Mutating a minibinder against 5-formyltetrahydrofolate cyclo-ligase

The target was 5-formyltetrahydrofolate cyclo-ligase from Pseudomonadota.

Target sequence: MVPSTSPFSEKISARKEARARRKSLAHAGFASAIARHAEGLQLRKDMIVGAYHALPDEADPAALLARLVELGCHIAFPRVAAKHQPLDYHRVPDGEVLVPGAFGIHEPLAHWPRVTPGLLLVPLLAFDPAGHRLGYGGGFYDRTLEKLDVPAIGIAYAGQEVASLPHEAHDRTLDMILTEQGLRHFR

Starting binder: GGVKIPYGDGGEIIVVPNPDEENDKKAEILFYADEEVLKELDEEEIKKIVLKVLKRLTGIDDPERIKVLSYEIDENDPNILDVVVELKEEEQ

Modelled complex:
Amino acid sequence: MVPSTSPFSEKISARKEARARRKSLAHAGFASAIARHAEGLQLRKDMIVGAYHALPDEADPAALLARLVELGCHIAFPRVAAKHQPLDYHRVPDGEVLVPGAFGIHEPLAHWPRVTPGLLLVPLLAFDPAGHRLGYGGGFYDRTLEKLDVPAIGIAYAGQEVASLPHEAHDRTLDMILTEQGLRHFR
Amino acid sequence: GGVKIPYGDGGEIIVVPNPDEENDKKAEILFYADEEVLKELDEEEIKKIVLKVLKRLTGIDDPERIKVLSYEIDENDPNILDVVVELKEEEQ
């Protein structure tokens, strides 16, 4: 039982409401709309982009990732190393195909090359005009952003923006947000 | 992402652990699957699935360290089961 007045219960309620809002915003064409902005991400030759496998209700970066590969980037996906640790990133080996499939989630194999991304694409439930984000619990992205100190670009539907988000002491703000409306800088 | 757990004949459940940074004793865990699959799950099956995920992610392999506190299909999305567990890490 989780009382509705506890800090834990309030986080569950807030995430539940944000998931419902995000689900209502999903639309065809989102993936291609954000892919058109790939070159605006200040890419470098052979840059490693830390991506994510979209859950069924997350904003899906798959078309953007395909475009980044065409532009000469390498894609890496996160794997949880341990509770309270930053995410480990593993590069997609040469010759493997990125598969946005019916089940949608492909955790990298532990033996895939472990790499350090130069730029992170970050999933989220909500964001605000200051670059705060509401994410999943556990603080994995916050610790990862702190450890790597590289550009963090949230991927979201435009309607996931809210007026203001509370933030935790460990939260790191995004550098940019990319939505179907384009790329916006917070700093 | 999530952790993909095979379930049934050819099916699977995507498990998303959302442990609380400031509360080491509780975690929210989301299961994504077809509604029919989620409705079949009872507490014992849920605990087994959670243990598989925690074993992969944390090394926890003792079912006595996990207690299912609640589970409910999300009222806004029948393809999500919202599970809350208590995590008992007091062996140290």

Every structure and every effect on binding described here came from a prediction model's assessment of the interface, and none was measured.

The first design carried A27M, in the binder's third strand, where alanine only grazed the target's F8. As a result of the mutation, predicted affinity increased. Methionine also only grazed F8, so the contacts did not explain the gain. A27M became part of the parent sequence, the best so far and the base for further mutations.

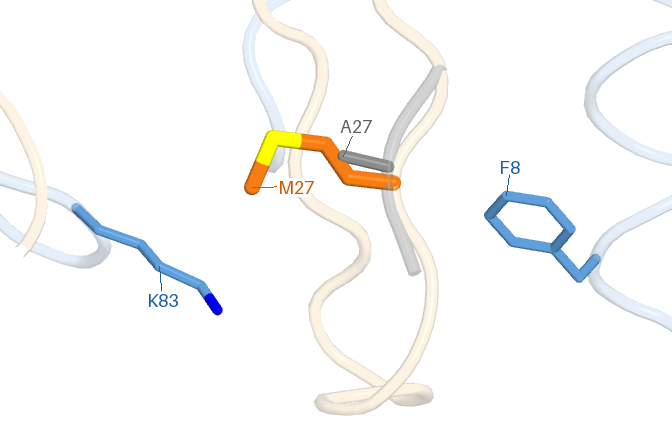
A27M near target F8 and K83, with the old side chain in gray, the new one in orange and target residues in blue. The close-ups each come from a single predicted structure, whose polar contacts are dashed; only those that persist from model to model count as bonds in the text.

Next door, E28G removed a glutamate that rested against target I12 and formed a salt bridge with R15. Scoring it suggested much poorer binding than the parent sequence. The model could not place this binder with confidence. Glycine probably cost both the charge pairing and some of the strand's rigidity.

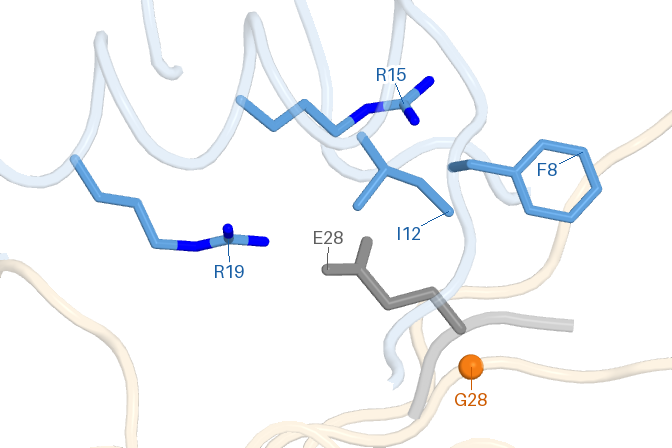
E28G with target F8, I12, R15 and R19.

L30F enlarged a third-strand leucine that lay against target R19 and Y136. This variant was predicted to bind far less strongly than the parent sequence. Phenylalanine kept both neighbors, but binder E28 lost its salt bridge to target R15, and binder E21 its hydrogen bond to the target backbone at G139. The bulkier ring may have nudged the binder out of position.

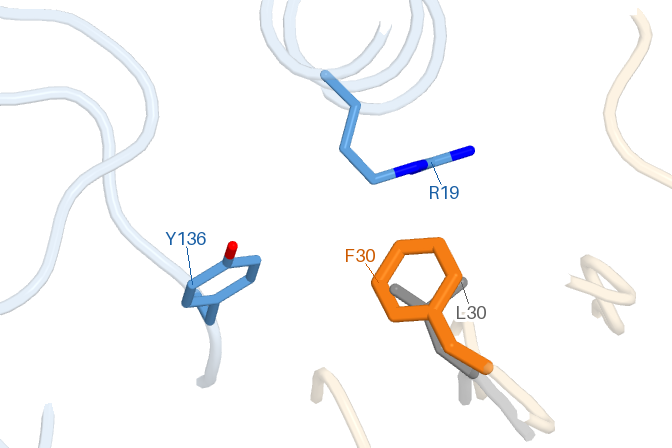
L30F beside target R19 and Y136.

N18T, in the second strand, came with the loop mutations D20Q and A33K. N18 had touched target Y136 and hydrogen-bonded to the G137 backbone, D20 had contacted target F8 and paired with K11, and A33 had brushed target F103. By the model's reckoning, this was a weaker binder than the parent sequence. Threonine kept only Y136, and the other two made no lasting contact. Binder E21 also switched its salt bridge from target R143 to K11. The disturbed polar network was a plausible cause, though no single mutation could be blamed.

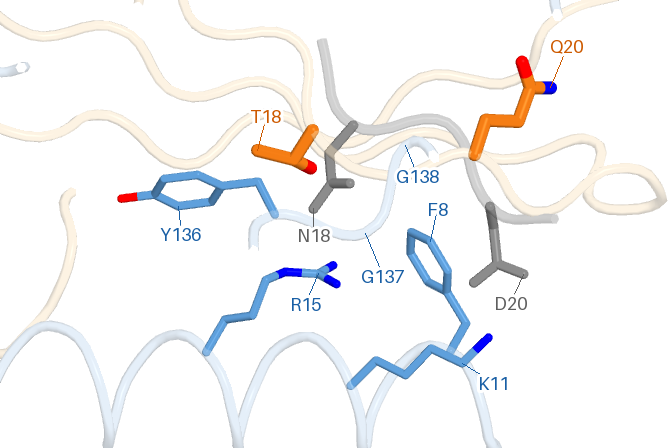
N18T and D20Q near target F8, K11, Y136 and G137.

D20N alone removed the charge from that same aspartate, the partner of target F8 and K11, while preserving its shape. Honestly, the prediction looked like a step backward from the parent sequence. Asparagine hardly reached either residue, and binder E21 and E22 lost their salt bridges to target R143 and K11, respectively. The negative charge seemed to help seat the whole acidic loop.

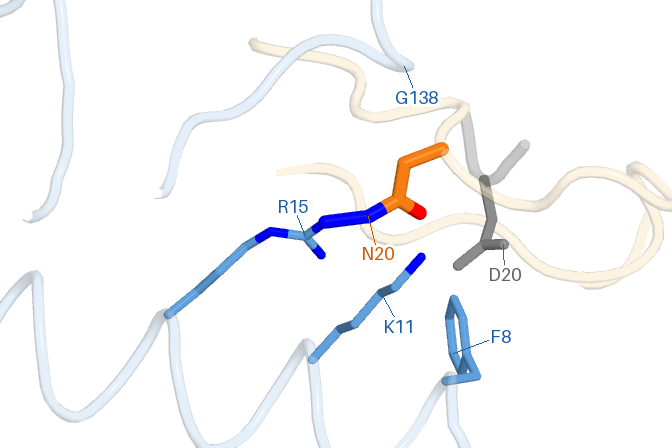
D20N with target F8, K11, R15 and G138.

Another design combined K4F, D20L and L30I. The first-strand lysine had lain against target I105 and H106, D20 against F8 and K11, and L30 against R19 and Y136. The mutations left the modelled hold on the target much looser than the parent sequence's. F4 contacted target G104 and H106, adding a backbone hydrogen bond to G104, but L20 lost contact and I30 kept only Y136. Binder E21 again lost target R143, so the acidic loop may have been part of the trouble.

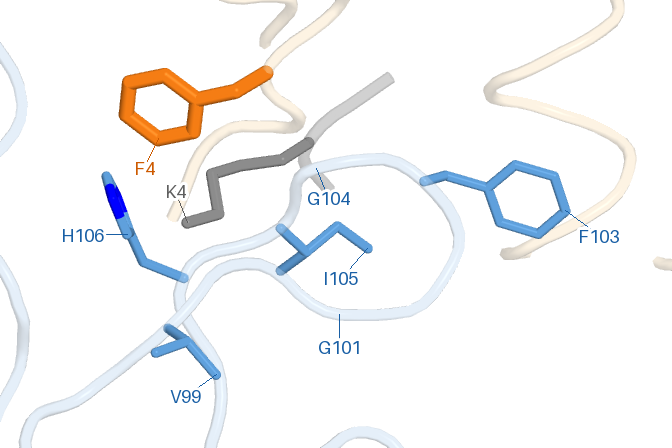
K4F beside target G104, I105 and H106.

M27D put an acid in place of the methionine that skimmed target F8. As a result, predicted affinity fell far below that of the parent sequence. Aspartate gained a salt bridge to target K83, while binder E21 lost its hydrogen bond to target G139. Aspartate generally suits strands poorly, which may have outweighed the new pairing.

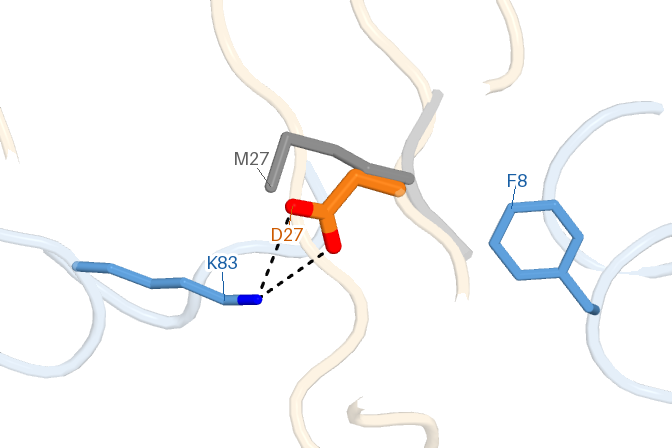
M27D with target F8 and K83.

Y32T shortened a third-strand tyrosine that covered target L55, P56 and D57 and hydrogen-bonded to D57. Scoring suggested much poorer binding than the parent sequence. Threonine reached only P56. Although it has a hydroxyl too, it apparently lacked the length and broad surface this target loop called for.

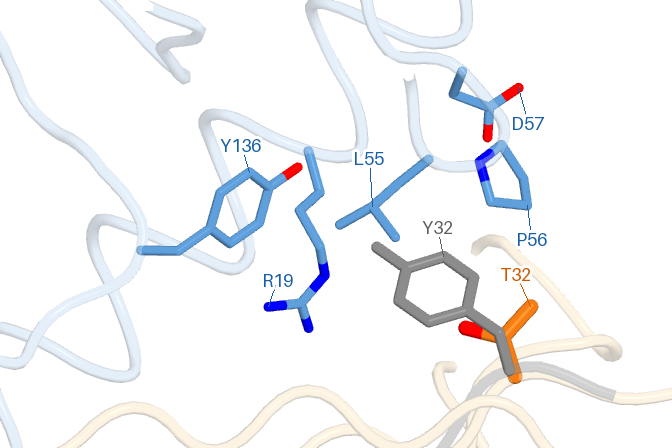
Y32T near target L55, P56 and D57.

K4R, K26L and V68I changed the first, third and fourth strands together. K4 had touched target I105 and H106, K26 had leaned on target F8, and V68 had no regular partner. The variant was predicted to bind more strongly than the parent sequence. Arginine added target G104, leucine stayed on F8, and isoleucine remained off the interface. New hydrogen bonds joined binder N18 to the target's Y136 backbone, and binder D24 to target K83 and H84. Leucine plausibly suited the nonpolar ring of F8, but the credit could not be divided. All three joined A27M in the parent sequence.

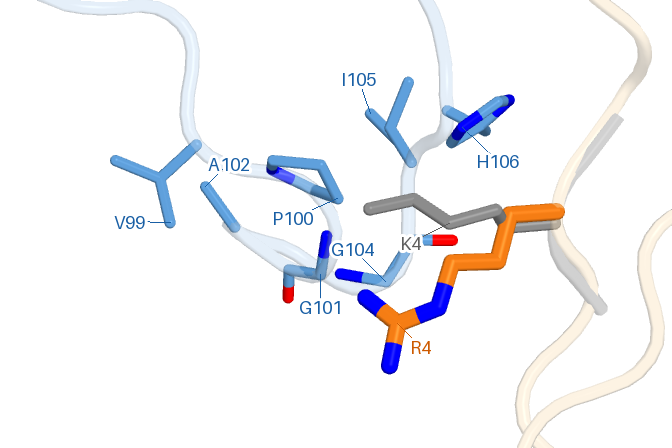
K4R alongside target G104, I105 and H106.

D74W replaced a loop aspartate that formed a salt bridge with target R19. By the model's reckoning, it was a far weaker binder than the updated parent sequence. Tryptophan lay against target K16 and R19, but the bridge vanished, as did the one from binder E28 to target R15. This basic helix seemed to prefer an opposite charge to extra bulk.

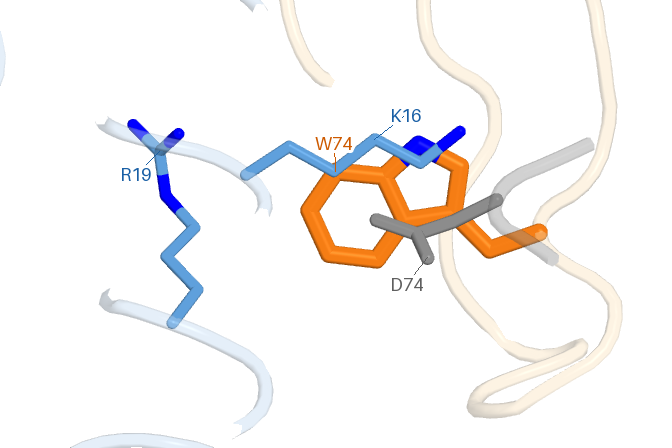
D74W with target K16 and R19.

D20Y put an aromatic ring where aspartate met target F8 and K11. The computed result looked like a big step backward from the parent sequence. Tyrosine settled elsewhere, among target H84, G139, F140 and R143, and hydrogen-bonded to the Q85 backbone. Binder N18, P19 and E21 each lost a contact, suggesting that the new site came at the expense of the loop's original fit.

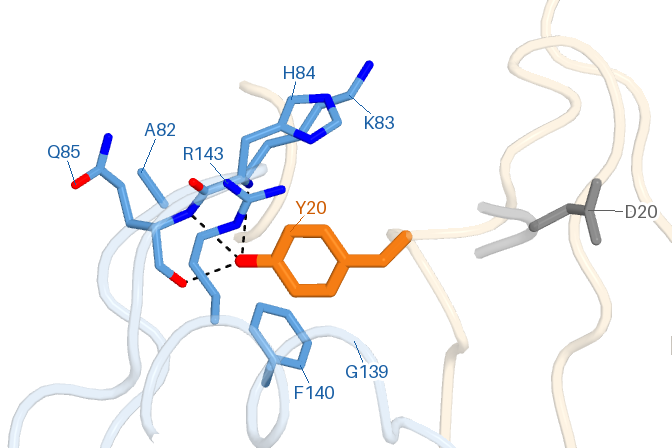
D20Y near target H84, Q85, F140 and R143, with the old binder laid onto the new pose.

R4I, E28D and T58R came together. R4 had spanned target G104 to H106, E28 had engaged target I12 and R15, and T58, in the second helix, had rested on target K83. They left the predicted grip much looser than the parent sequence's. I4 kept only I105, D28 kept I12 without the salt bridge, and R58 merely brushed target K83 and H84. Aspartate may have been too short to reach R15, though its effect was not isolated.

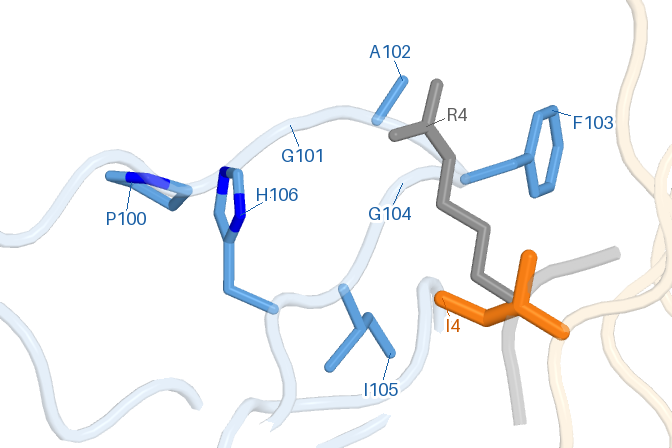
R4I near target G104, I105 and H106.

The next design carried R4E, P19I and D24Y. Besides R4's contacts with target G104 to H106, second-strand P19 had nestled against target K83, G138 and F140, and loop residue D24 had bonded to target K83 and H84. As a result of these mutations, computed affinity dropped sharply from the parent sequence. E4 kept I105 and H106 and hydrogen-bonded to the H106 backbone, but I19 retained only K83, and Y24 found no stable partner. The losses around K83 and F140 may have contributed.

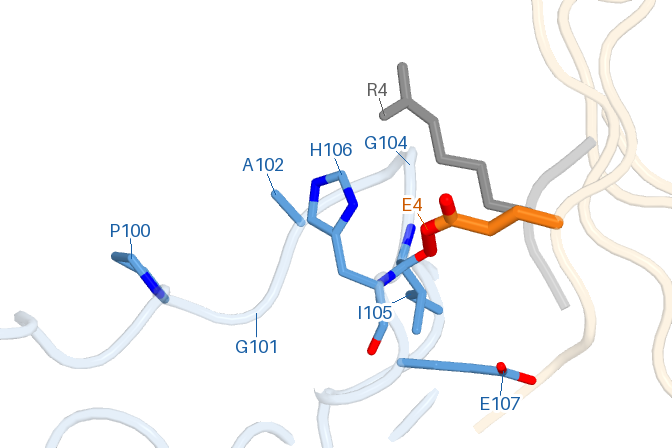
R4E with target G104, I105, H106 and E107.

P6L, E21Q and L26F altered a first-strand proline with no persistent contact, the loop glutamate bonded to target G139 and R143, and the leucine on target F8. Scoring the trio suggested far poorer binding than the parent sequence. L6 still had no partner, F26 added target V2, and Q21 touched G138 and G139 without either former bond. Losing the charge opposite R143 was one possible cause among the three changes.

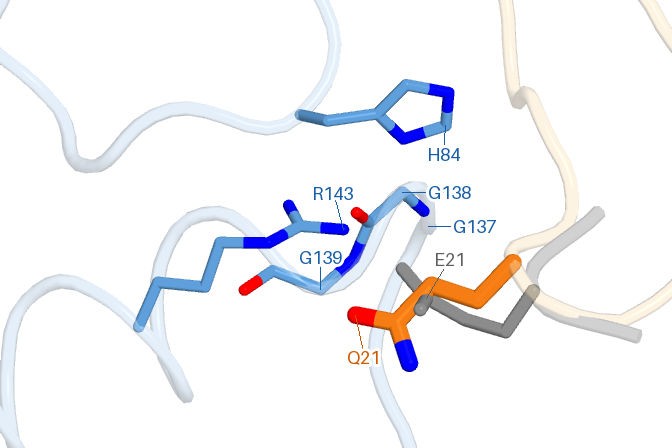
E21Q beside target G138, G139 and R143.

P19T changed only the proline that sat against target K83, G138 and F140. The variant was expected to bind less strongly than the parent sequence. Threonine kept just K83, and binder N18, D20 and E21 each lost a contact. Proline's rigid ring probably helped aim its neighbors at the target.

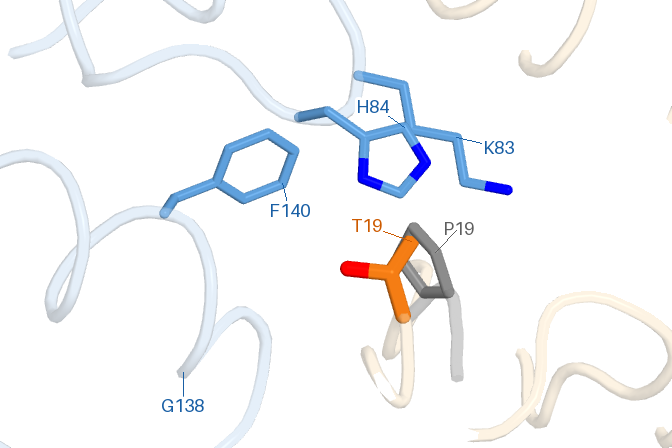
P19T with target K83, H84, G138 and F140.

R4F swapped out the arginine lying along target G104, I105 and H106. By the model's reckoning, it was about as good a binder as the parent sequence. Phenylalanine touched only I105, and binder G1 lost its backbone hydrogen bond to target H53, so neither that bond nor the positive charge appeared essential. The mutation was not carried forward.

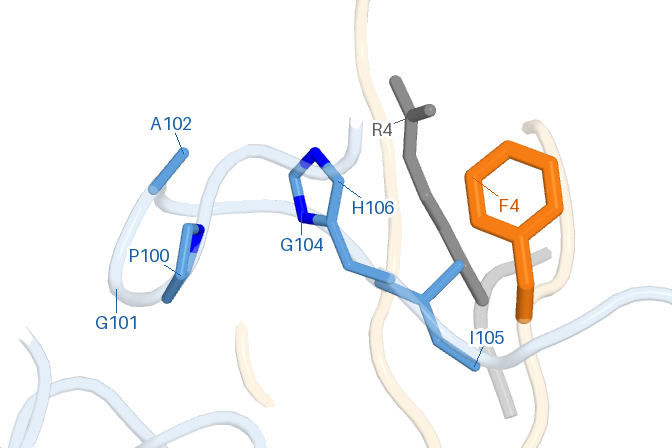
R4F next to target G104, I105 and H106.

The best design overall carried K4R, K26L, A27M and V68I. It was predicted to bind far better than the starting binder, with a confidently modelled interface.

Final binder: GGVRIPYGDGGEIIVVPNPDEENDKLMEILFYADEEVLKELDEEEIKKIVLKVLKRLTGIDDPERIKILSYEIDENDPNILDVVVELKEEEQ

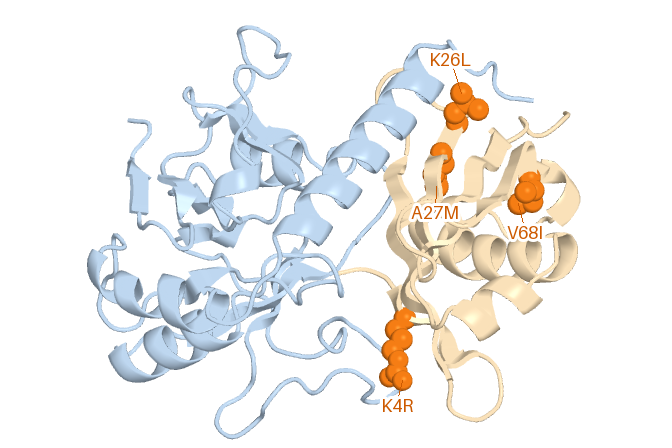
The final complex, with the target in pale blue, the binder in pale orange and the mutated side chains as orange spheres.

The predictions favored a binder that met this target's basic residues with acids: D20 and E22 at target K11, E21 at R143, D24 at K83, E28 at R15 and D74 at R19. Single mutations supported positions 20, 28 and 74 most directly. For packing, they favored binder P19 against target G138 and F140, Y32 across target L55 to D57, and a moderately sized leucine at 30. Methionine was the best residue tried at 27, while R4, L26 and I68 helped as a set, and position 4 also tolerated phenylalanine.

The changes to avoid, by these predictions, were neutralizing the interface acids, replacing P19, shrinking Y32, putting aspartate at 27, and placing large aromatics at 20, 30 or 74. New contacts generally did not make up for disturbing the salt bridges and hydrogen bonds already in place.